The target is an iron-sulfur cluster assembly protein from Desmospora, possibly a single domain of it, and the binder is an 84-residue minibinder. All structures here are computed, and every verdict on binding is a prediction drawn from a modeled interface, with nothing measured.

Target sequence: MEVIIEPNTHQRLMECRPTTDAALRLAALHEGCGCGATLLYEMNWDLPQPDDLRQEVGSITVVVDRESALYFDSTLQVEHLPDANGFSLKSANQIYLSNTAL

Starting design: DSIAEDFERRMNNYEDLLNKAIKADDAEAARRIVGEMRALYEELRARPGLSESQRRVLNYLARALIPHFQRVRKFEFRLAARAQ

The design meets the target with its second and third helices. From helix 2, Y41 lies against target T19 and hydrogen-bonds to D21, while R45 hydrogen-bonds to T20 and forms a salt bridge with D21.

Along helix 3, R63 touches target L47, L65 touches T19, and F69 rests on P18. I66 sits among target P18, W45, D46 and L47. Binder R73 leans on L102 and hydrogen-bonds to its backbone, close to the like charge of target R12. Binder F77 covers target N85, N99 and A101.

This design is the first incumbent, the best so far, on which each variant is built and against which it is judged.

## Variant 1: positions 2 and 77

S2->E + F77->R is predicted to be damaging. The model cannot place this variant reliably on the target. Binder S2, in helix 1, has no lasting contact to lose, whereas F77 lies against target N85, N99 and A101. Putting a charge on that uncharged patch is the likelier cause, though neither replacement is tested alone. Both are dropped.

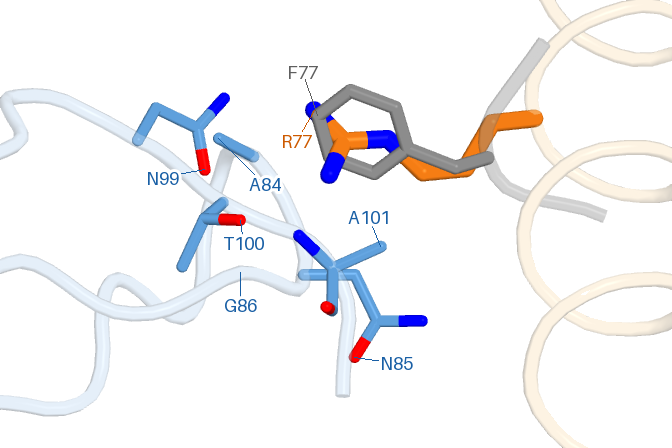
F77->R near target N85, N99 and A101, with the old side chain gray, the new one orange and target residues blue. Dashes in these pictures mark polar contacts in a single prediction; some don't hold up in repeat predictions, and the text doesn't count them.

## Variant 2: positions 54 and 70

Q54->E + Q70->N is expected to help. Position 54 stays clear of the target with either residue. Binder Q70 only grazes target N44 and W45, but the shorter N70 settles against N44 and hydrogen-bonds to the W45 backbone. Binder K74 also gains a hydrogen bond to N44, while L65 loses touch with T19.

Asparagine may hold its amide at a better distance from this target strand, although the pair shares the credit. Both replacements enter the incumbent.

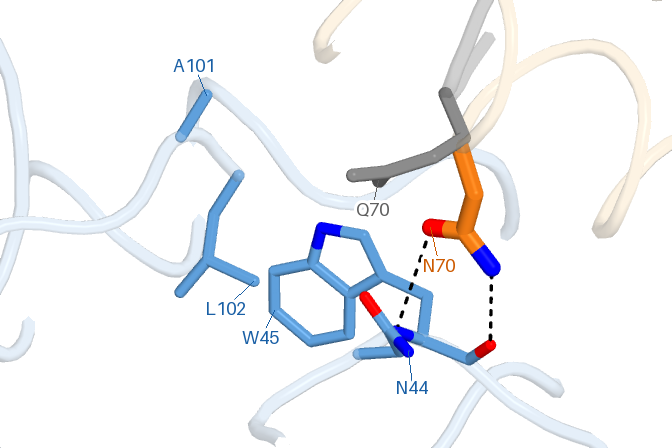
Q70->N beside target N44 and W45.

## Variant 3: position 62

With A62->V, the design is predicted to bind much better. Alanine at this helix 3 position hardly reaches target L47, while valine makes firm contact. The extra methyl groups probably fill a gap beside the leucine and bury more nonpolar surface. This large gain comes from a single replacement, and V62 is carried forward.

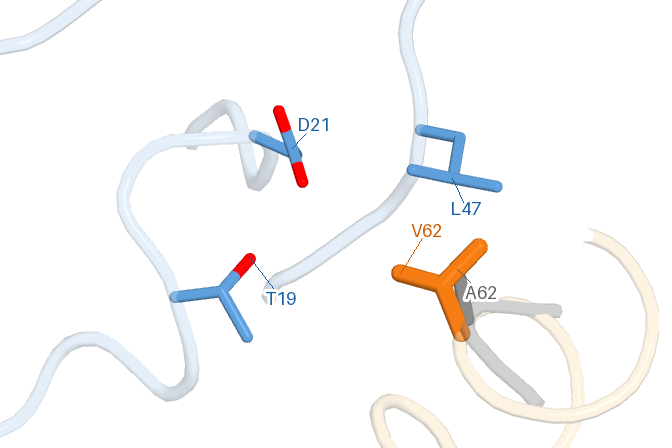
A62->V with target T19, D21 and L47.

## Variant 4: positions 69 and 73

For F69->M + R73->M, the predicted effect is strongly negative. Binder M69 still meets target P18 and M73 still meets L102, just as the old residues do, so the contacts alone do not explain the drop. A flat ring may fit against proline better than a flexible chain does, but the two replacements cannot be separated here. The incumbent stands.

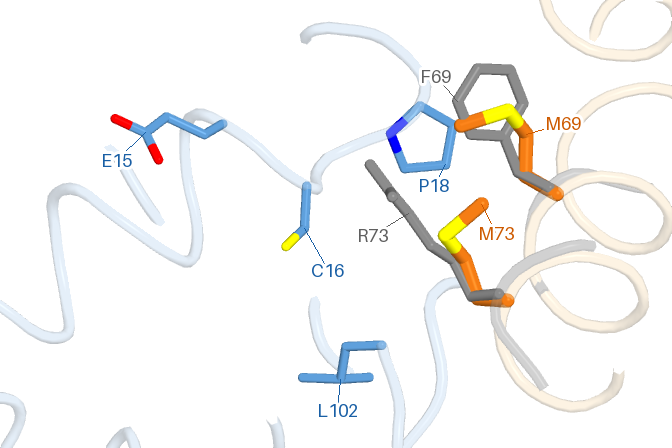
F69->M + R73->M near target C16, P18 and L102.

## Variant 5: position 42

E42->G is predicted to be tolerated, with no real gain. The helix 2 glutamate only brushes target T19, and glycine makes no lasting contact. Binder I66 also slips away from P18. The glutamate seems to add little to the interface, and the replacement is not kept.

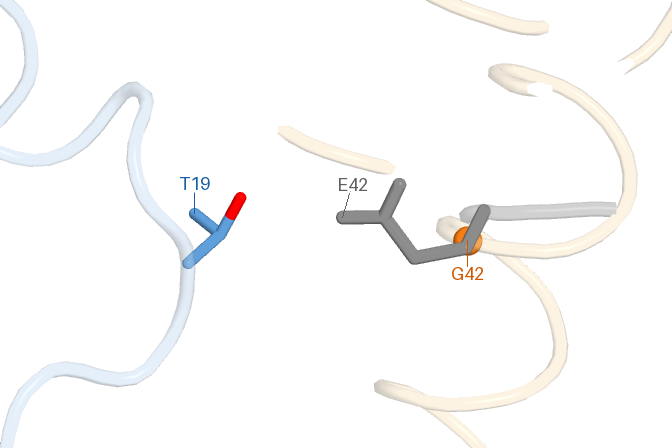
E42->G near target T19.

## Variant 6: position 66

I66->L is expected to make little difference. Leucine keeps isoleucine's contacts with target P18, A22, D46 and L47 but gives up W45. Meanwhile binder F69 picks up W45, N70 closes on N44, and K74 hydrogen-bonds to the backbone of target M43. The site appears to accept either of these equally sized aliphatic side chains. I66 stays.

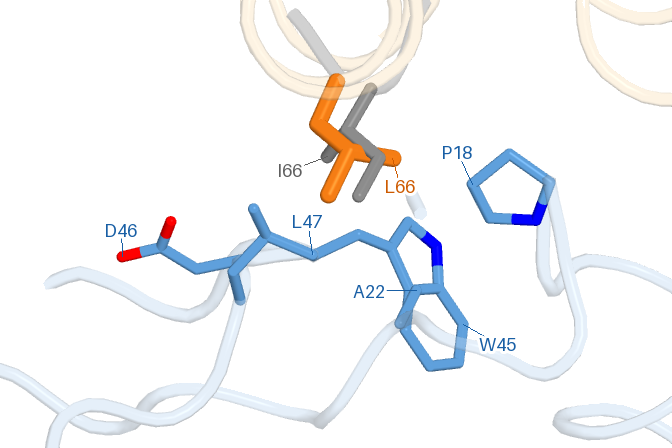
I66->L among target P18, A22, W45, D46 and L47.

## Variant 7: position 41

Y41->M leaves predicted binding essentially level. Methionine has no hydroxyl to reproduce the tyrosine's hydrogen bond to target D21, and it only skims T19. Elsewhere, binder V62 gains contact with D21 and R63 with L47, while I66 loses P18. Either these shifts compensate or the hydrogen bond is worth little. The incumbent keeps Y41.

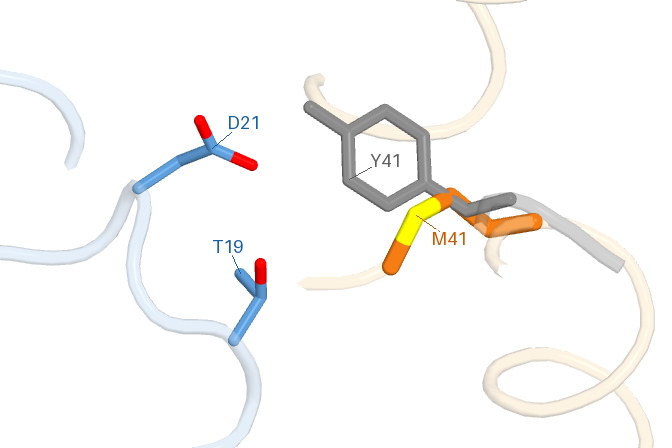
Y41->M beside target T19 and D21.

## Variant 8: positions 66 and 69

I66->H + F69->M is expected to hurt badly. No trustworthy binding arrangement emerges, so there are no new contacts to read. In the incumbent, I66 is nestled among target P18, A22, W45, D46 and L47, where a polar ring plausibly fits poorly. However, F69->M also appears in variant 4 and may account for part or all of the loss. Neither is retained.

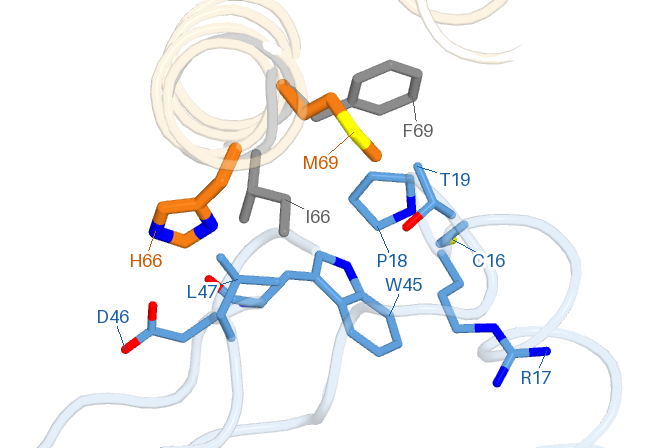
I66->H + F69->M, laid onto the incumbent's pose, near target P18, W45, D46 and L47.

## Variant 9: positions 69 and 77

The F69->M + F77->A variant is predicted to bind worse. Binder M69 again holds its contact with target P18. At position 77, phenylalanine spans target G86, N99 and A101, but alanine manages only a faint touch of A101. Binder N70 gains contact with N44.

Lost surface at 77 is a reasonable explanation, though F69->M has now featured in three unfavorable variants and remains a suspect. The incumbent is unchanged.

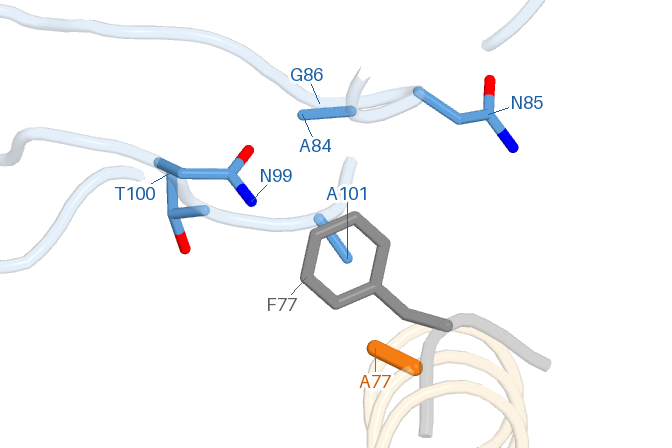
F77->A near target G86, N99 and A101.

## Variant 10: positions 42 and 66

E42->V + I66->W is predicted to be severely damaging. The model finds no dependable way to seat the binder. Position 42 is peripheral and accepts glycine, so suspicion falls mainly on tryptophan, which is probably too bulky for the space I66 fills between target P18 and L47. Both replacements are set aside.

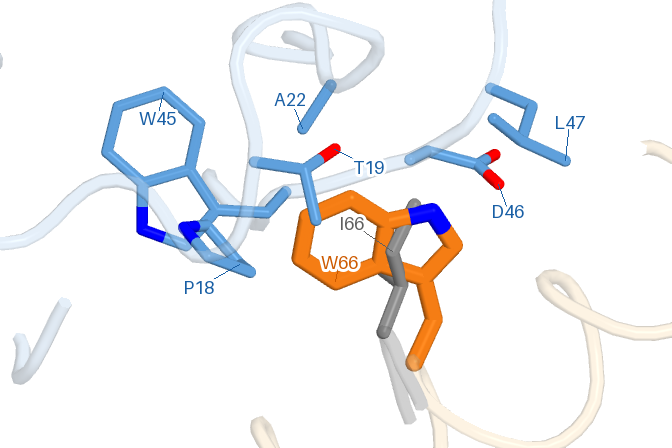
I66->W, laid onto the incumbent's pose, among target P18, A22, W45, D46 and L47.

## Variant 11: position 74, threonine

The predicted effect of K74->T is negative. Binder K74 reaches from helix 3 to hydrogen-bond with target N44, whereas threonine makes no persistent contact, presumably because it is too short. A new contact between binder N70 and N44 does not make up the difference. Lysine remains.

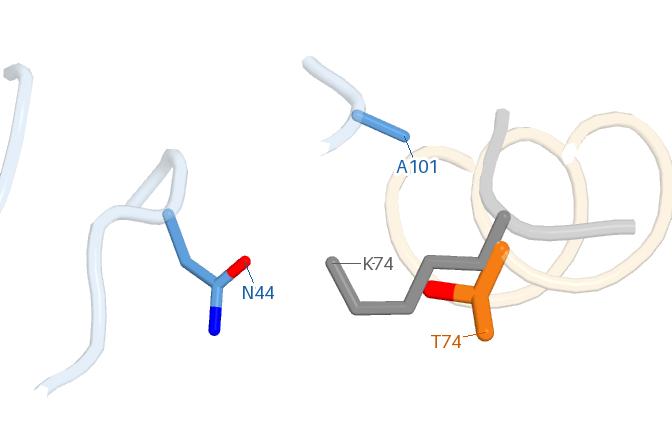
K74->T near target N44 and A101.

## Variant 12: position 74, tyrosine

K74->Y is expected to hurt. Tyrosine is long and can donate a hydrogen bond, yet it too loses the link to target N44 and finds no other partner. Together with the threonine result, this suggests that the position needs both reach and flexibility to place its donor. K74 is kept.

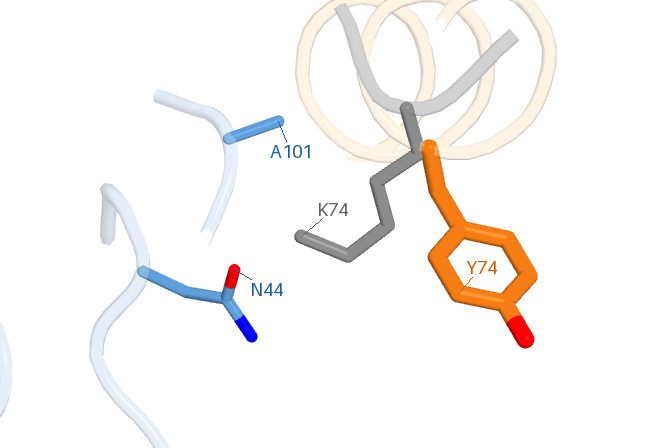
K74->Y near target N44 and A101.

## Variant 13: position 45

R45->K is predicted to be neutral. Lysine at this helix 2 position preserves the salt bridge with target D21, while binder I66 loses contact with P18. Either positive side chain seems able to serve the aspartate, and the incumbent retains arginine.

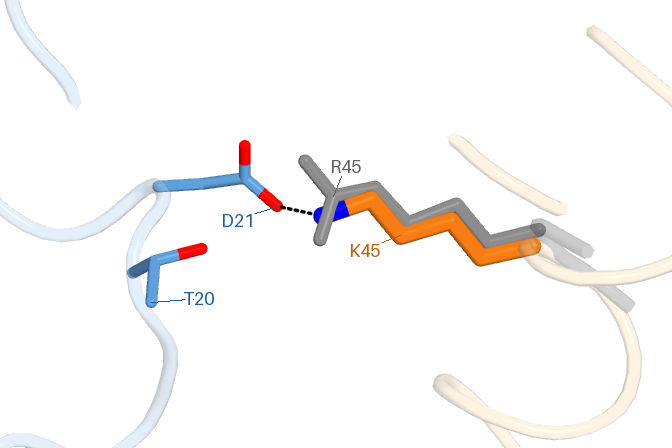
Binder R45->K beside target T20 and D21.

## Variant 14: positions 69 and 77

F69->H + F77->M is predicted to be advantageous. Binder H69 keeps a ring against target P18, adds contact with L102, and hydrogen-bonds to the backbone of C16, which phenylalanine's side chain cannot do. M77 lies along target N99, T100 and A101, trading G86 for T100. Binder K74 gains a hydrogen bond to the A101 backbone and N70 closes on N44, while I66 loses P18.

Histidine seems to combine a suitable shape with a useful polar group, and methionine may follow the target loop more closely. Their separate shares are unknown, and both join the incumbent.

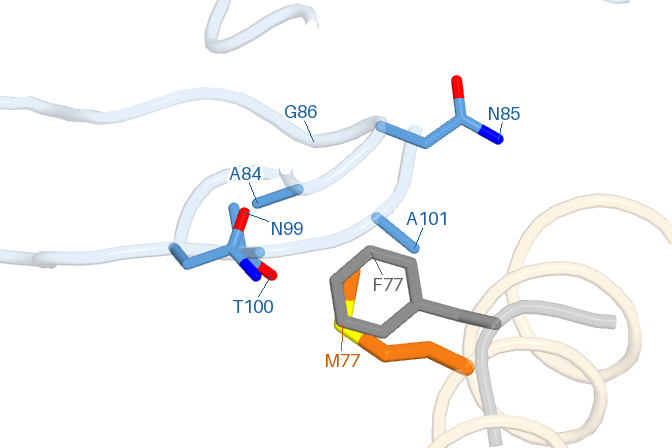
F77->M near target N99, T100 and A101.

## Variant 15: positions 20 and 73

K20->R + R73->Q is predicted to be tolerated, without improvement. Binder position 20, in helix 1, is off the interface before and after. Q73 keeps arginine's contacts with target A101 and L102 but loses the hydrogen bond to the L102 backbone. Binder K74 gains one to T100, which might offset that loss. Neither replacement is adopted.

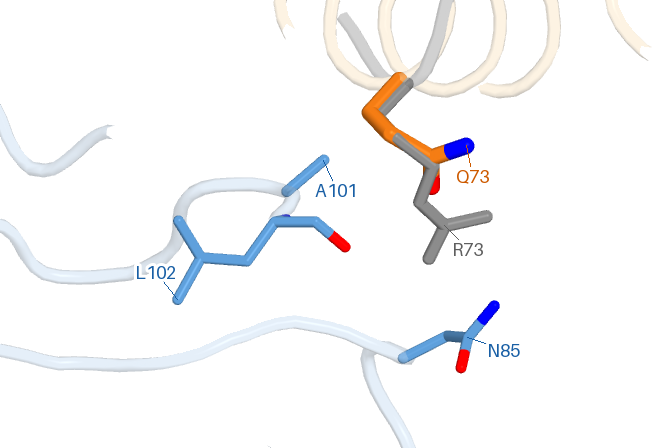
R73->Q beside target A101 and L102.

## Variant 16: positions 2 and 17

S2->M + L17->A has no appreciable predicted effect. Both positions lie in binder helix 1, and neither engages the target with its old or new side chain. This fits the idea that position 77 drives the loss in variant 1. The incumbent stays.

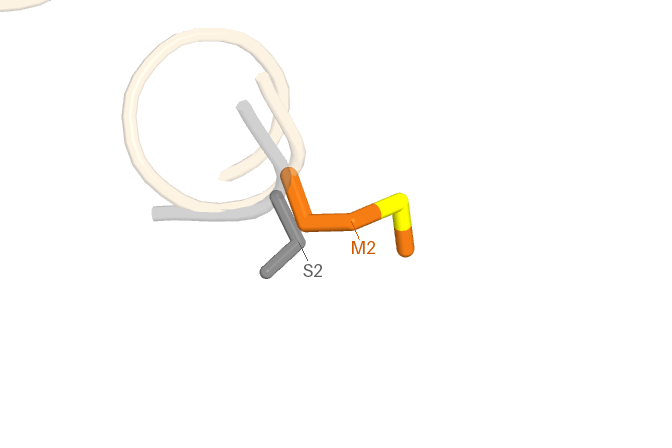
S2->M, with no target residue close enough to draw.

## Variant 17: positions 25 and 59

With D25->E + N59->D, the design is expected to bind about as well as before. Binder position 25 is in a loop and 59 is in helix 3, and neither holds a contact with the target before or after. The added negative charge apparently matters little there. The pair is not carried forward.

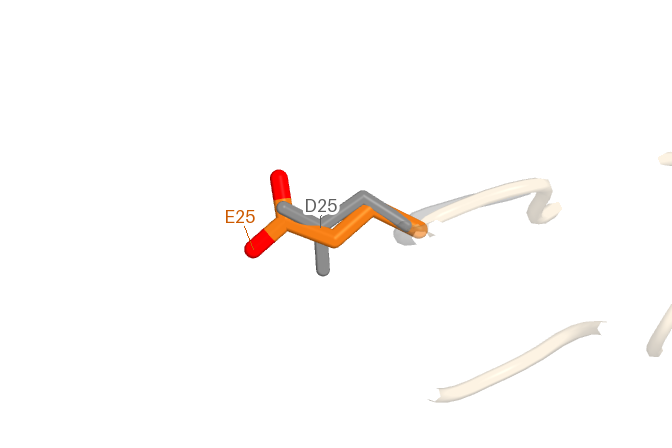
D25->E, with no target residue close enough to draw.

## Variant 18: position 73

R73->Q alone is predicted to be neutral. Glutamine again lies against target A101 and L102 without the backbone hydrogen bond, and this time no new contact appears elsewhere. The charge and that bond therefore look dispensable in this incumbent. That points, tentatively, toward F69->M as the problem in variant 4. R73 is retained.

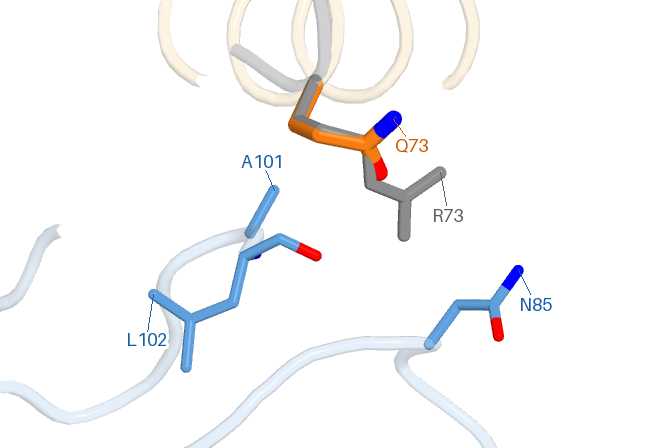
R73->Q beside target A101 and L102.

## The final design

The best design is variant 14, which carries Q54->E + A62->V + F69->H + Q70->N + F77->M. It is predicted to bind far better than the start, and its interface is modeled with confidence.

Final sequence: DSIAEDFERRMNNYEDLLNKAIKADDAEAARRIVGEMRALYEELRARPGLSESERRVLNYLVRALIPHHNRVRKFEMRLAARAQ

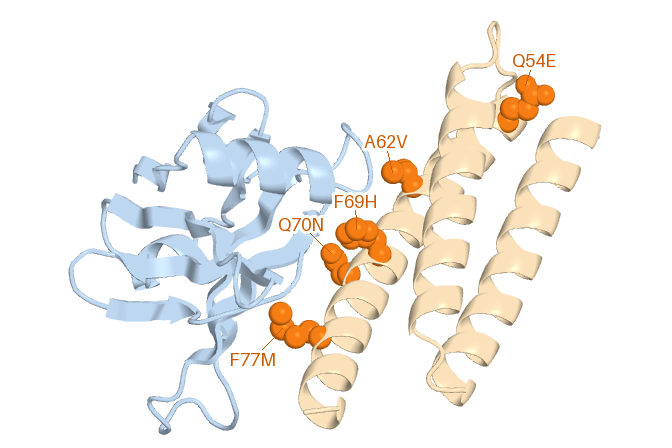
The whole final complex, with the target pale blue, the binder pale orange and the side chains that differ from the start as orange spheres.

## What this target wants

The predictions favor a binder whose helix 3 carries most of the interface, led by well-fitted aliphatic side chains. Valine at 62, against target L47, gives the clearest single gain. Isoleucine or leucine suits 66, beside target A22, D46 and L47, while variants with histidine or tryptophan there fare very poorly.

Further along, the predictions favor polar groups that reach the target backbone. Histidine at 69 bonds to target C16 while keeping a ring on P18, and asparagine at 70 bonds to target W45, though each arrives with a second replacement. Lysine at 74, reaching target N44, is preferred to threonine or tyrosine. Position 77 appears to want a sizeable nonpolar side chain, methionine or phenylalanine, over target N99 and A101. Arginine or alanine at 77 and methionine at 69 are best avoided, on the evidence of paired replacements.

The rest is more permissive. Binder position 45 takes arginine or lysine opposite target D21, 73 takes arginine or glutamine against L102, and 41 takes tyrosine or methionine. Changes confined to positions away from the target bring no predicted benefit.